Side-chain replacements in a minibinder against an ABC transporter domain-containing protein

The target was an ABC transporter domain-containing protein, represented by this sequence: MEKTEEKLLDIQDLRVHFHTRHGVVKAVDGVSFGLERGEVLGIVGESGSGKSVTCLSVLGLLPAPPARIESGRALLAGRDLLTLDAESLRRVRGKSISMIFQEPMTSLNPYLKIGVQLVETLRAHEAIAAEAARARAIRMLDRVGIADAGIRMDGYPHELSGGMRQRVMIAMALLTQPDILIADEPTTALDVTIQAQILELIRELKAEFGMAVILISHAMGVVAEMSDRILVMYAGRVVEQGNPGEIFRHPAHPYTKALIDSMPNPNASADRLPAIAGTPPDLARLPAGCAFAPRCGFARPVCRETDPDERTRPASETPALGAPEALTRPGSPTRSAEPGHAFRCHVDI

The starting binder had this sequence: MTKEEFEKIIKEFEEKMHQVIQDADYKDFDEEKIKEVELEALKKLVDLIKENADTMSEEEVIDYFNGLHSAMVKHRYAHKIFSQ

The predicted pose of the binder on its target:
Amino acid sequence: MEKTEEKLLDIQDLRVHFHTRHGVVKAVDGVSFGLERGEVLGIVGESGSGKSVTCLSVLGLLPAPPARIESGRALLAGRDLLTLDAESLRRVRGKSISMIFQEPMTSLNPYLKIGVQLVETLRAHEAIAAEAARARAIRMLDRVGIADAGIRMDGYPHELSGGMRQRVMIAMALLTQPDILIADEPTTALDVTIQAQILELIRELKAEFGMAVILISHAMGVVAEMSDRILVMYAGRVVEQGNPGEIFRHPAHPYTKALIDSMPNPNASADRLPAIAGTPPDLARLPAGCAFAPRCGFARPVCRETDPDERTRPASETPALGAPEALTRPGSPTRSAEPGHAFRCHVDI
Amino acid sequence: MTKEEFEKIIKEFEEKMHQVIQDADYKDFDEEKIKEVELEALKKLVDLIKENADTMSEEEVIDYFNGLHSAMVKHRYAHKIFSQ
Repeated sequence: MEKTEEKLLDIQDLRVHFHTRHGVVKAVDGVSFGLERGEVLGIVGESGSGKSVTCLSVLGLLPAPPARIESGRALLAGRDLLTLDAESLRRVRGKSISMIFQEPMTSLNPYLKIGVQLVETLRAHEAIAAEAARARAIRMLDRVGIADAGIRMDGYPHELSGGMRQRVMIAMALLTQPDILIADEPTTALDVTIQAQILELIRELKAEFGMAVILISHAMGVVAEMSDRILVMYAGRVVEQGNPGEIFRHPAHPYTKALIDSMPNPNASADRLPAIAGTPPDLARLPAGCAFAPRCGFARPVCRETDPDERTRPASETPALGAPEALTRPGSPTRSAEPGHAFRCHVDI
Repeated sequence: MTKEEFEKIIKEFEEKMHQVIQDADYKDFDEEKIKEVELEALKKLVDLIKENADTMSEEEVIDYFNGLHSAMVKHRYAHKIFSQ
């Protein structure tokens, strides 16, 4: 009868399929996870693994048709986003949950001045006078490193460099100081120097505003560096989760191991970077059993026959990421009962 | 009515983009066709604004550009999810 602290976001058995002329694509097919306040959750996997579809579906950002949410719940502080009408969901987007995308022009309207769309974003969600909204927008542009922010308000997105457009997109997403920031491949299109600057900016603003972050990336290294907890997705399902230390040190799923093994290593031979053998599955025609089995070097006959159950390993006794809060609050209620290190594989590797 | 005409522009755009997804079988996205559909919708919106310049407020123009951009983003992003 005791209640644990409610999760900020709680995704339960989410299934999102695309109904096309040539079949039903099971883009997300039974995904569950939670997000705690102030937590950075990294979601990693190959293209087509369901990372982005998971987040876009709960925000109503997929065309329906062909997308259809087949089942599941998506609780934001106890309220199921999947039951909201379009107007109610629109009020959640850009206020409680903001999203930034790989391409800045996904957020920035090229036909409007930068200042116009920043002010509109604030005034759509807050009772704020236009002059106060403009001042706040200028302060945010300055905070994200836009020189001459007041002048830039009167400019258009095409007048900015790629890195500056990225910073303006981040400013727009954070104007309302959301509870959750979803960052979908926020650095994949950027050169390595600008990538490092954007990741550091996100880290700084997350700490300043105390928000939770969902970071979606192909790059295990980025996710491991930035995240308190990692979800590994394959073929529309979560195949492993845990803190970065446990995932990196002792990957439990062969796919996770393959992702880690494919990371660039400056001290390793440069003869050839490893790649994960095989091709991702056809999501309209998934194999029986484990979807990774055709590509798996550890596959046994059961892997081709029976879908693996979730299994767990004990959580490490060493605090993840060196978070002293858990050690400095004796007697505080524990946060929700997310499993420590969980995975879906028949085999012990 | 400009609002009714705007809603028709959006509806036609969305119907055409849905057809592009179906025709592409999610594997062979046609960027040129996507651009053509987007440009057609933009031209119709610009024409609507020009025809009604004397009666439209600045706020209405902003709302219509935001509406078209949001529709473009929604369909492009879903389309991009199917690309590799």

All structures and binding outcomes described here were computed by a prediction model rather than measured.

Round 1 tried H69S, and next to the starting design this variant was predicted to bind worse. His69, in the binder's third helix, had donated or accepted hydrogen bonds at the backbone of target Met105 and Leu108 while resting against Asn109. The variant could not be placed reliably on the target, but serine was probably too short to do the same work. His69 stayed.

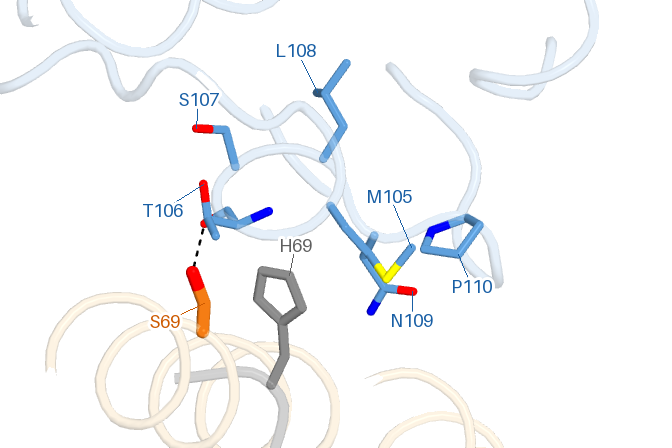
H69S is shown with the old side chain in gray, the new one in orange and target residues Met105 through Pro110 in blue. Dashes in these pictures mark polar contacts in a single prediction; the discussion ignores those that don't recur across predictions.

In round 2, variant F82R was predicted to be strongly affinity-lowering. Phe82, near the end of the binder's third helix, had lain against target Phe18 and Val25. No trustworthy arrangement emerged with arginine, plausibly because a charged group is costly to bury against nonpolar side chains. The starting design remained the best so far.

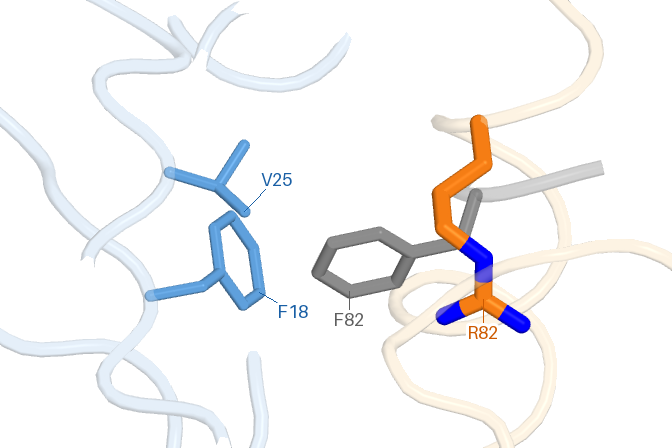
F82R is shown with target Phe18 and Val25.

Round 3 tested F82L, a mutant expected to bind far more avidly than the starting design. Leucine kept the contacts with target Phe18 and Val25 and added Thr20, suggesting that a branched aliphatic group fitted this patch better than a flat ring.

Elsewhere, binder Asp23 traded its salt bridge with target Arg21 for a hydrogen bond from its own backbone. The backbone of binder Ala24 gained bonds to target Arg21 and His22, and binder Asp25 let go of that histidine. F82L was carried forward.

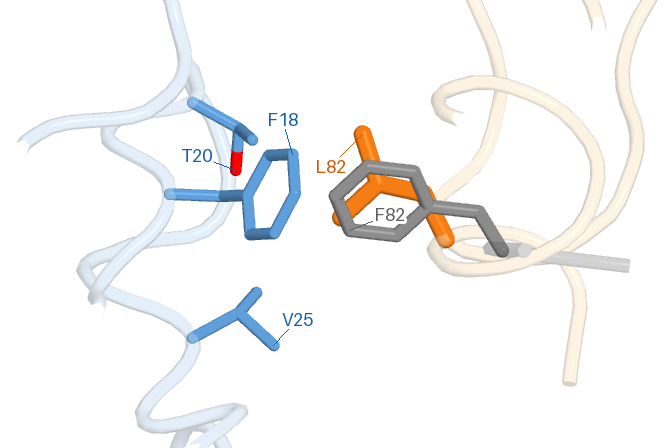
F82L is shown with target Phe18, Thr20 and Val25.

Round 4 combined two third-helix replacements, F65I/H69W, and next to the best design so far the variant was predicted to bind better. Binder Ile65 preserved the backbone hydrogen bond to target Asn109 and the contact with Leu112, but in this model no longer touched Tyr111. Binder Trp69 bonded to the backbone of target Thr106 in place of Met105 and Leu108, and extended its packing from Thr106 and Asn109 to Pro110 and Tyr111. The broad indole ring may have covered this loop more fully, although neither replacement was tested alone. Both were kept.

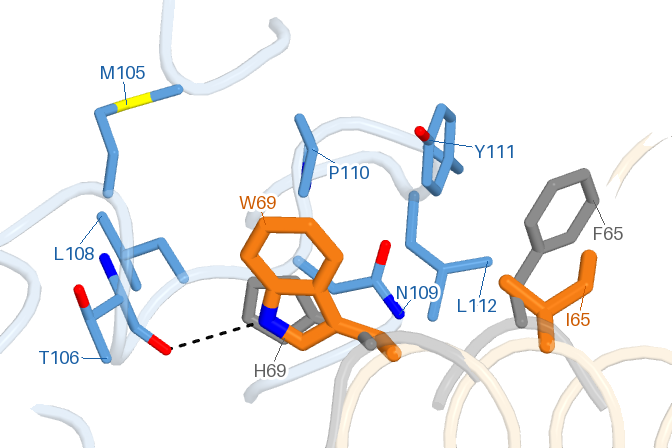
F65I/H69W is shown with target residues including Thr106, Asn109, Pro110, Tyr111 and Leu112.

In round 5, variant Q22G was computed to be sharply affinity-lowering. Gln22, in the binder's first helix, had hydrogen-bonded to the backbone of target His19 and Arg21 and leaned on Thr20. Glycine retained only a bond between its backbone and that of Arg21, and binder Tyr26 lost its hydrogen bond to target Asp282. Removing the side chain probably loosened the hold on this loop, and glycine's flexibility may also have weakened the helix. Gln22 stayed.

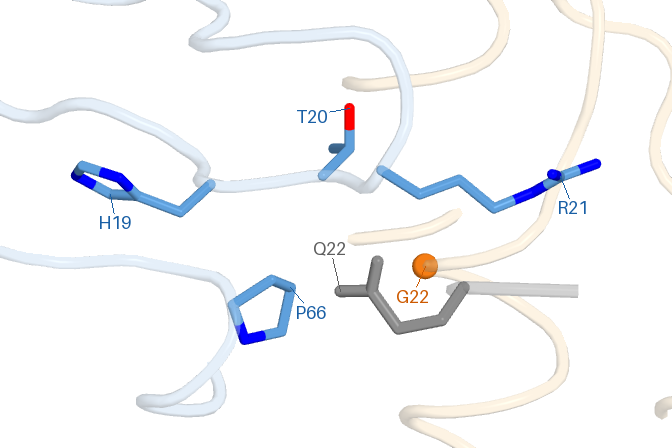
Q22G is shown with target His19, Thr20, Arg21 and Pro66.

Round 6 introduced H18K, and this mutant was expected to bind much less avidly than the best design so far. His18, in the binder's first helix, had touched target Pro65 and Pro66, whereas lysine touched only Pro65. Nearby, binder Gln22 lost its contacts with target His19 and Thr20, although binder Asp23 regained its salt bridge with target Arg21. Aromatic rings often stack well against proline, and a flexible, charged chain was likely a poor substitute. The replacement was dropped.

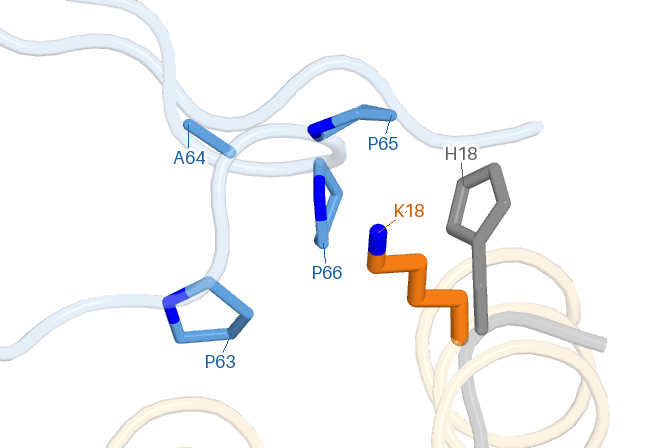
H18K is shown with target Pro63, Ala64, Pro65 and Pro66.

Round 7 tried A78W, which next to the best design so far was predicted to bind far worse. Ala78, in the binder's third helix, had sat against target Pro63. The variant's position on the target was too uncertain to read contacts from, but tryptophan may simply have been too large for a space occupied by a methyl group. Alanine was retained.

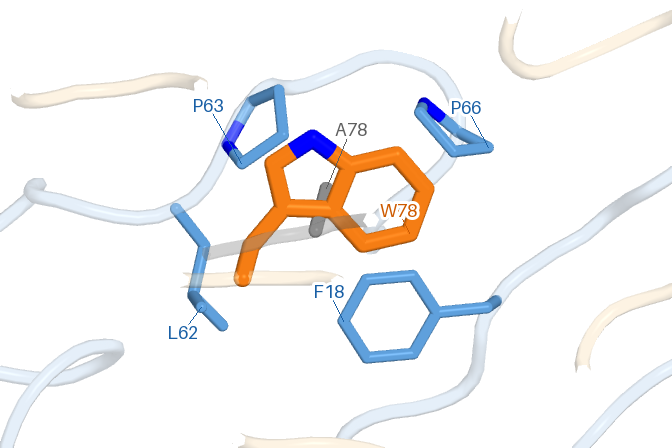
A78W is shown with target Phe18, Leu62, Pro63 and Pro66.

In round 8, variant Q22E was modelled as affinity-preserving. Binder Glu22 gave up glutamine's bonds to the target backbone but kept its own backbone bond to target Arg21, packed against that residue and formed a salt bridge with it. Binder Ile21 picked up target Thr20 and binder Tyr26 reached target Arg285, while binder Asp23 lost its bond to target Arg21. Gains and losses apparently balanced, and the best design so far kept Gln22.

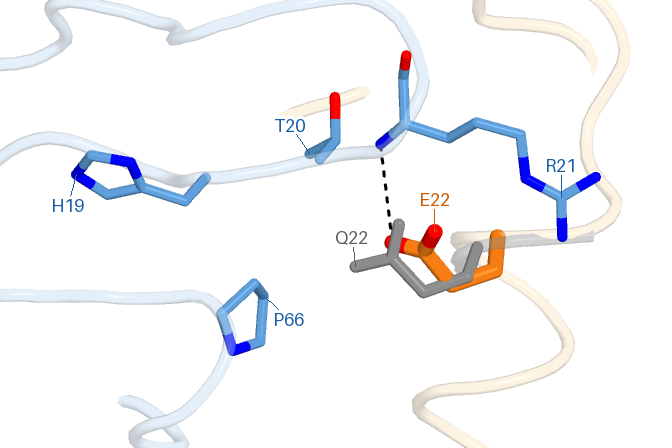
Q22E is shown with target His19, Thr20, Arg21 and Pro66.

Round 9 tested D23A, a mutant expected to bind far less avidly than the best design so far. At the end of the binder's first helix, aspartate and alanine made the same backbone hydrogen bond to target Arg21, so the contacts did not explain the result. Lost attraction to the positively charged arginine was one possibility. Asp23 stayed.

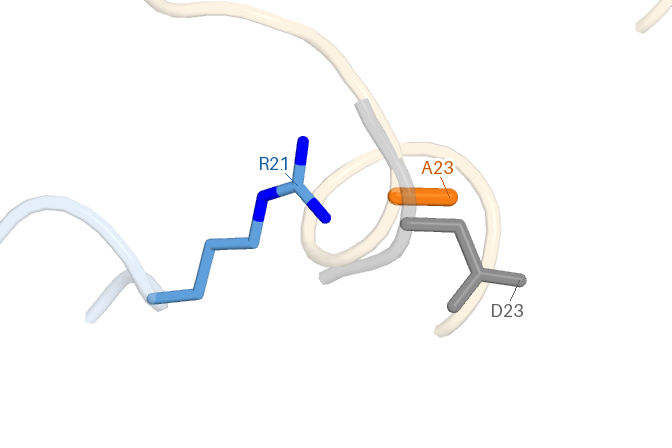
D23A is shown with target Arg21.

Round 10 brought V73F, and next to the best design so far it was predicted to bind worse. Val73, in the binder's third helix, had rested on target Thr106. Phenylalanine kept that contact and added target Phe101, and binder Lys74 gained target Leu62, but binder Tyr77 lost touch with target Thr106. The larger ring may have crowded its neighbours, a reminder that extra contacts need not mean a better fit. It was not kept.

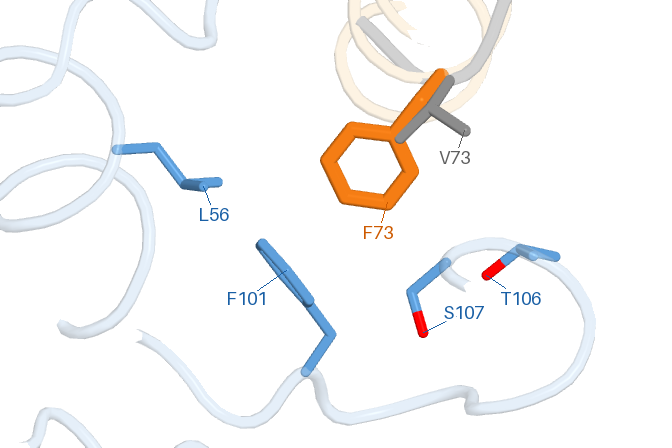
V73F is shown with target Leu56, Phe101, Thr106 and Ser107.

In round 11, variant Q22H/Y26S was predicted to be strongly affinity-lowering. Binder His22 lay against target Pro66 and made none of glutamine's contacts with target His19, Thr20 and Arg21. In the adjoining binder loop, Tyr26 had packed against target His22 and bonded to Asp282, whereas serine only grazed that histidine. Binder Ile21 also lost target Pro66. Either replacement could have caused the decline, and both were discarded.

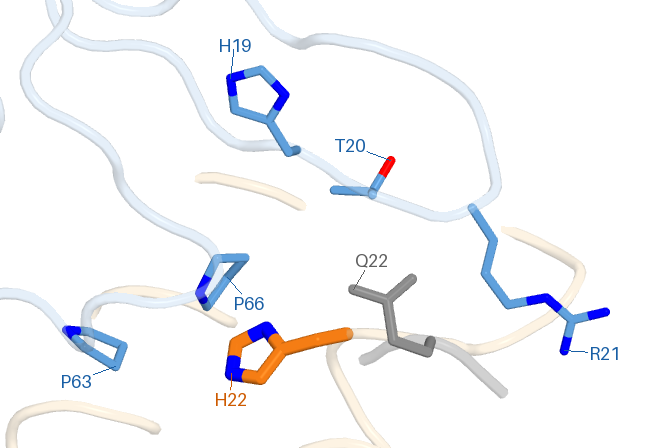
Q22H is shown with target His19, Thr20, Arg21, Pro63 and Pro66.

Round 12 tested H18Y, and the mutant was expected to bind about as avidly as the best design so far. Like histidine, tyrosine touched both target Pro65 and Pro66, although binder Asp23 lost its backbone bond to target Arg21. Taken with the lysine result, this suggested that a flat ring against the prolines mattered more than the ring's identity. His18 remained.

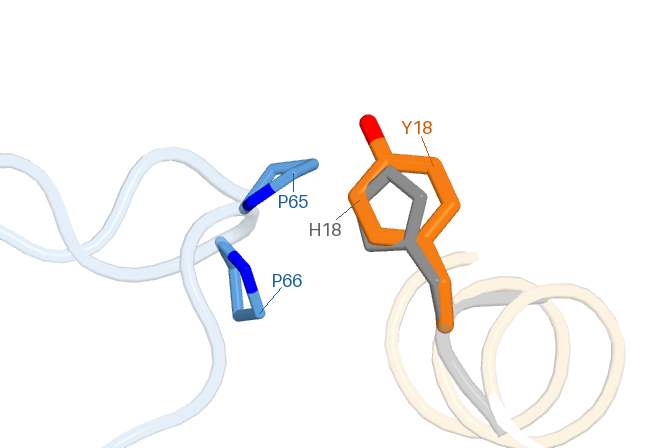
H18Y is shown with target Pro65 and Pro66.

Round 13 tried E59R/L82P, which next to the best design so far was predicted to bind far worse. Glu59, in the binder's third helix, had formed a salt bridge with target Arg123. Arginine paired with target Glu120 instead, but placed a positive charge near Arg123.

Binder Pro82 left target Phe18, Thr20 and Val25 for Ala27, Gly48 and Leu283, and binder His18 and Gln22 lost contacts too. Charge repulsion, the vacated patch and proline's tendency to disrupt helices were all plausible causes that this round could not separate. Neither replacement was kept.

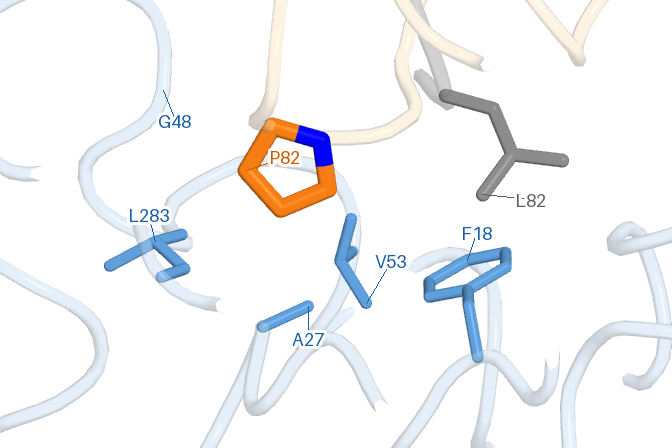
L82P is shown with the old binder laid onto the new pose, beside target Phe18, Ala27, Gly48, Val53 and Leu283.

In round 14, variant N66S/A78V was computed to be affinity-lowering. In the binder's third helix, Asn66 had hydrogen-bonded to target Asn109, whereas serine bonded to target Glu120. Binder Val78 kept target Pro63 and added Phe18 and Pro66. Binder Tyr26 gained packing against target Asp282, but binder Lys74 came near the like charge of target Arg93. That repulsion, the exchanged bond or crowding by valine might have been responsible, and the pair was dropped.

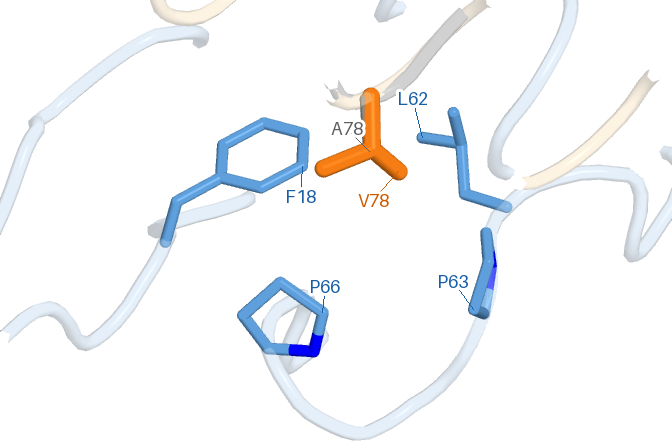
A78V is shown with target Phe18, Leu62, Pro63 and Pro66.

Round 15 tested Y77N, a mutant expected to bind more avidly than the best design so far. Tyr77, in the binder's third helix, had packed against target Leu56, Phe101 and Thr106. Of these, asparagine kept only Leu56, but it added a hydrogen bond to the backbone of target Leu61. Binder Tyr26 also settled against target Asp282, while binder Asp23 lost its bond to target Arg21. A compact amide able to pair with the backbone apparently suited this site better than a bulky ring. Y77N was kept.

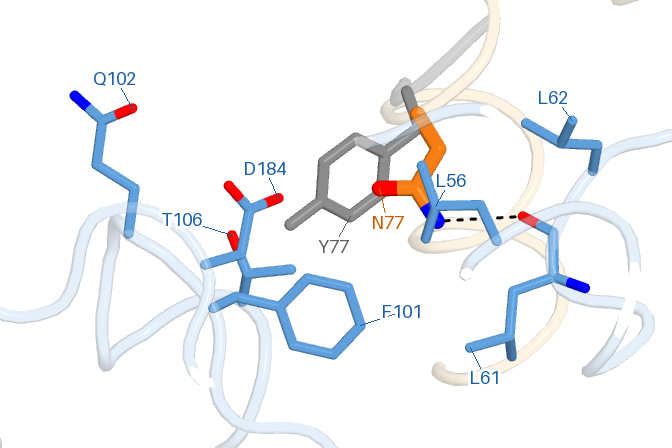
Y77N is shown with target residues including Leu56, Leu61, Phe101 and Thr106.

The best design overall carried F65I/H69W/Y77N/F82L and was predicted to bind far better than the start, with a confidently modelled interface. Its sequence was: MTKEEFEKIIKEFEEKMHQVIQDADYKDFDEEKIKEVELEALKKLVDLIKENADTMSEEEVIDYINGLWSAMVKHRNAHKILSQ

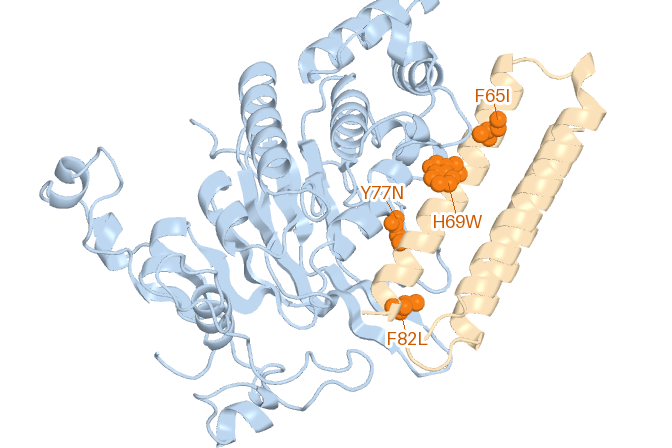
The whole final complex is shown with the target in pale blue, the binder in pale orange and the side chains that differ from the start as orange spheres.

Along the binder's third helix, the predictions favored leucine at 82 against target Phe18, Thr20 and Val25, and asparagine at 77 beside the backbone of target Leu61. They favored binder Ile65 and Trp69, as a pair, over the target stretch from Thr106 to Leu112, and modest side chains at binder positions 73 and 78, namely valine and alanine. In the binder's first helix, they favored a ring at 18 against target Pro65 and Pro66, and glutamine or glutamate at 22 with aspartate at 23 near target Arg21. Binder Tyr26, Glu59 and Asn66 seemed worth keeping for their polar contacts, though each was changed only alongside another residue.

The predictions disfavored positive charge at binder positions 18 and 82, large aromatic groups at 73 and 78, and cutting back the side chains at 22, 23 and 69. With less certainty, they also argued against proline at 82 and reversing the charge at 59.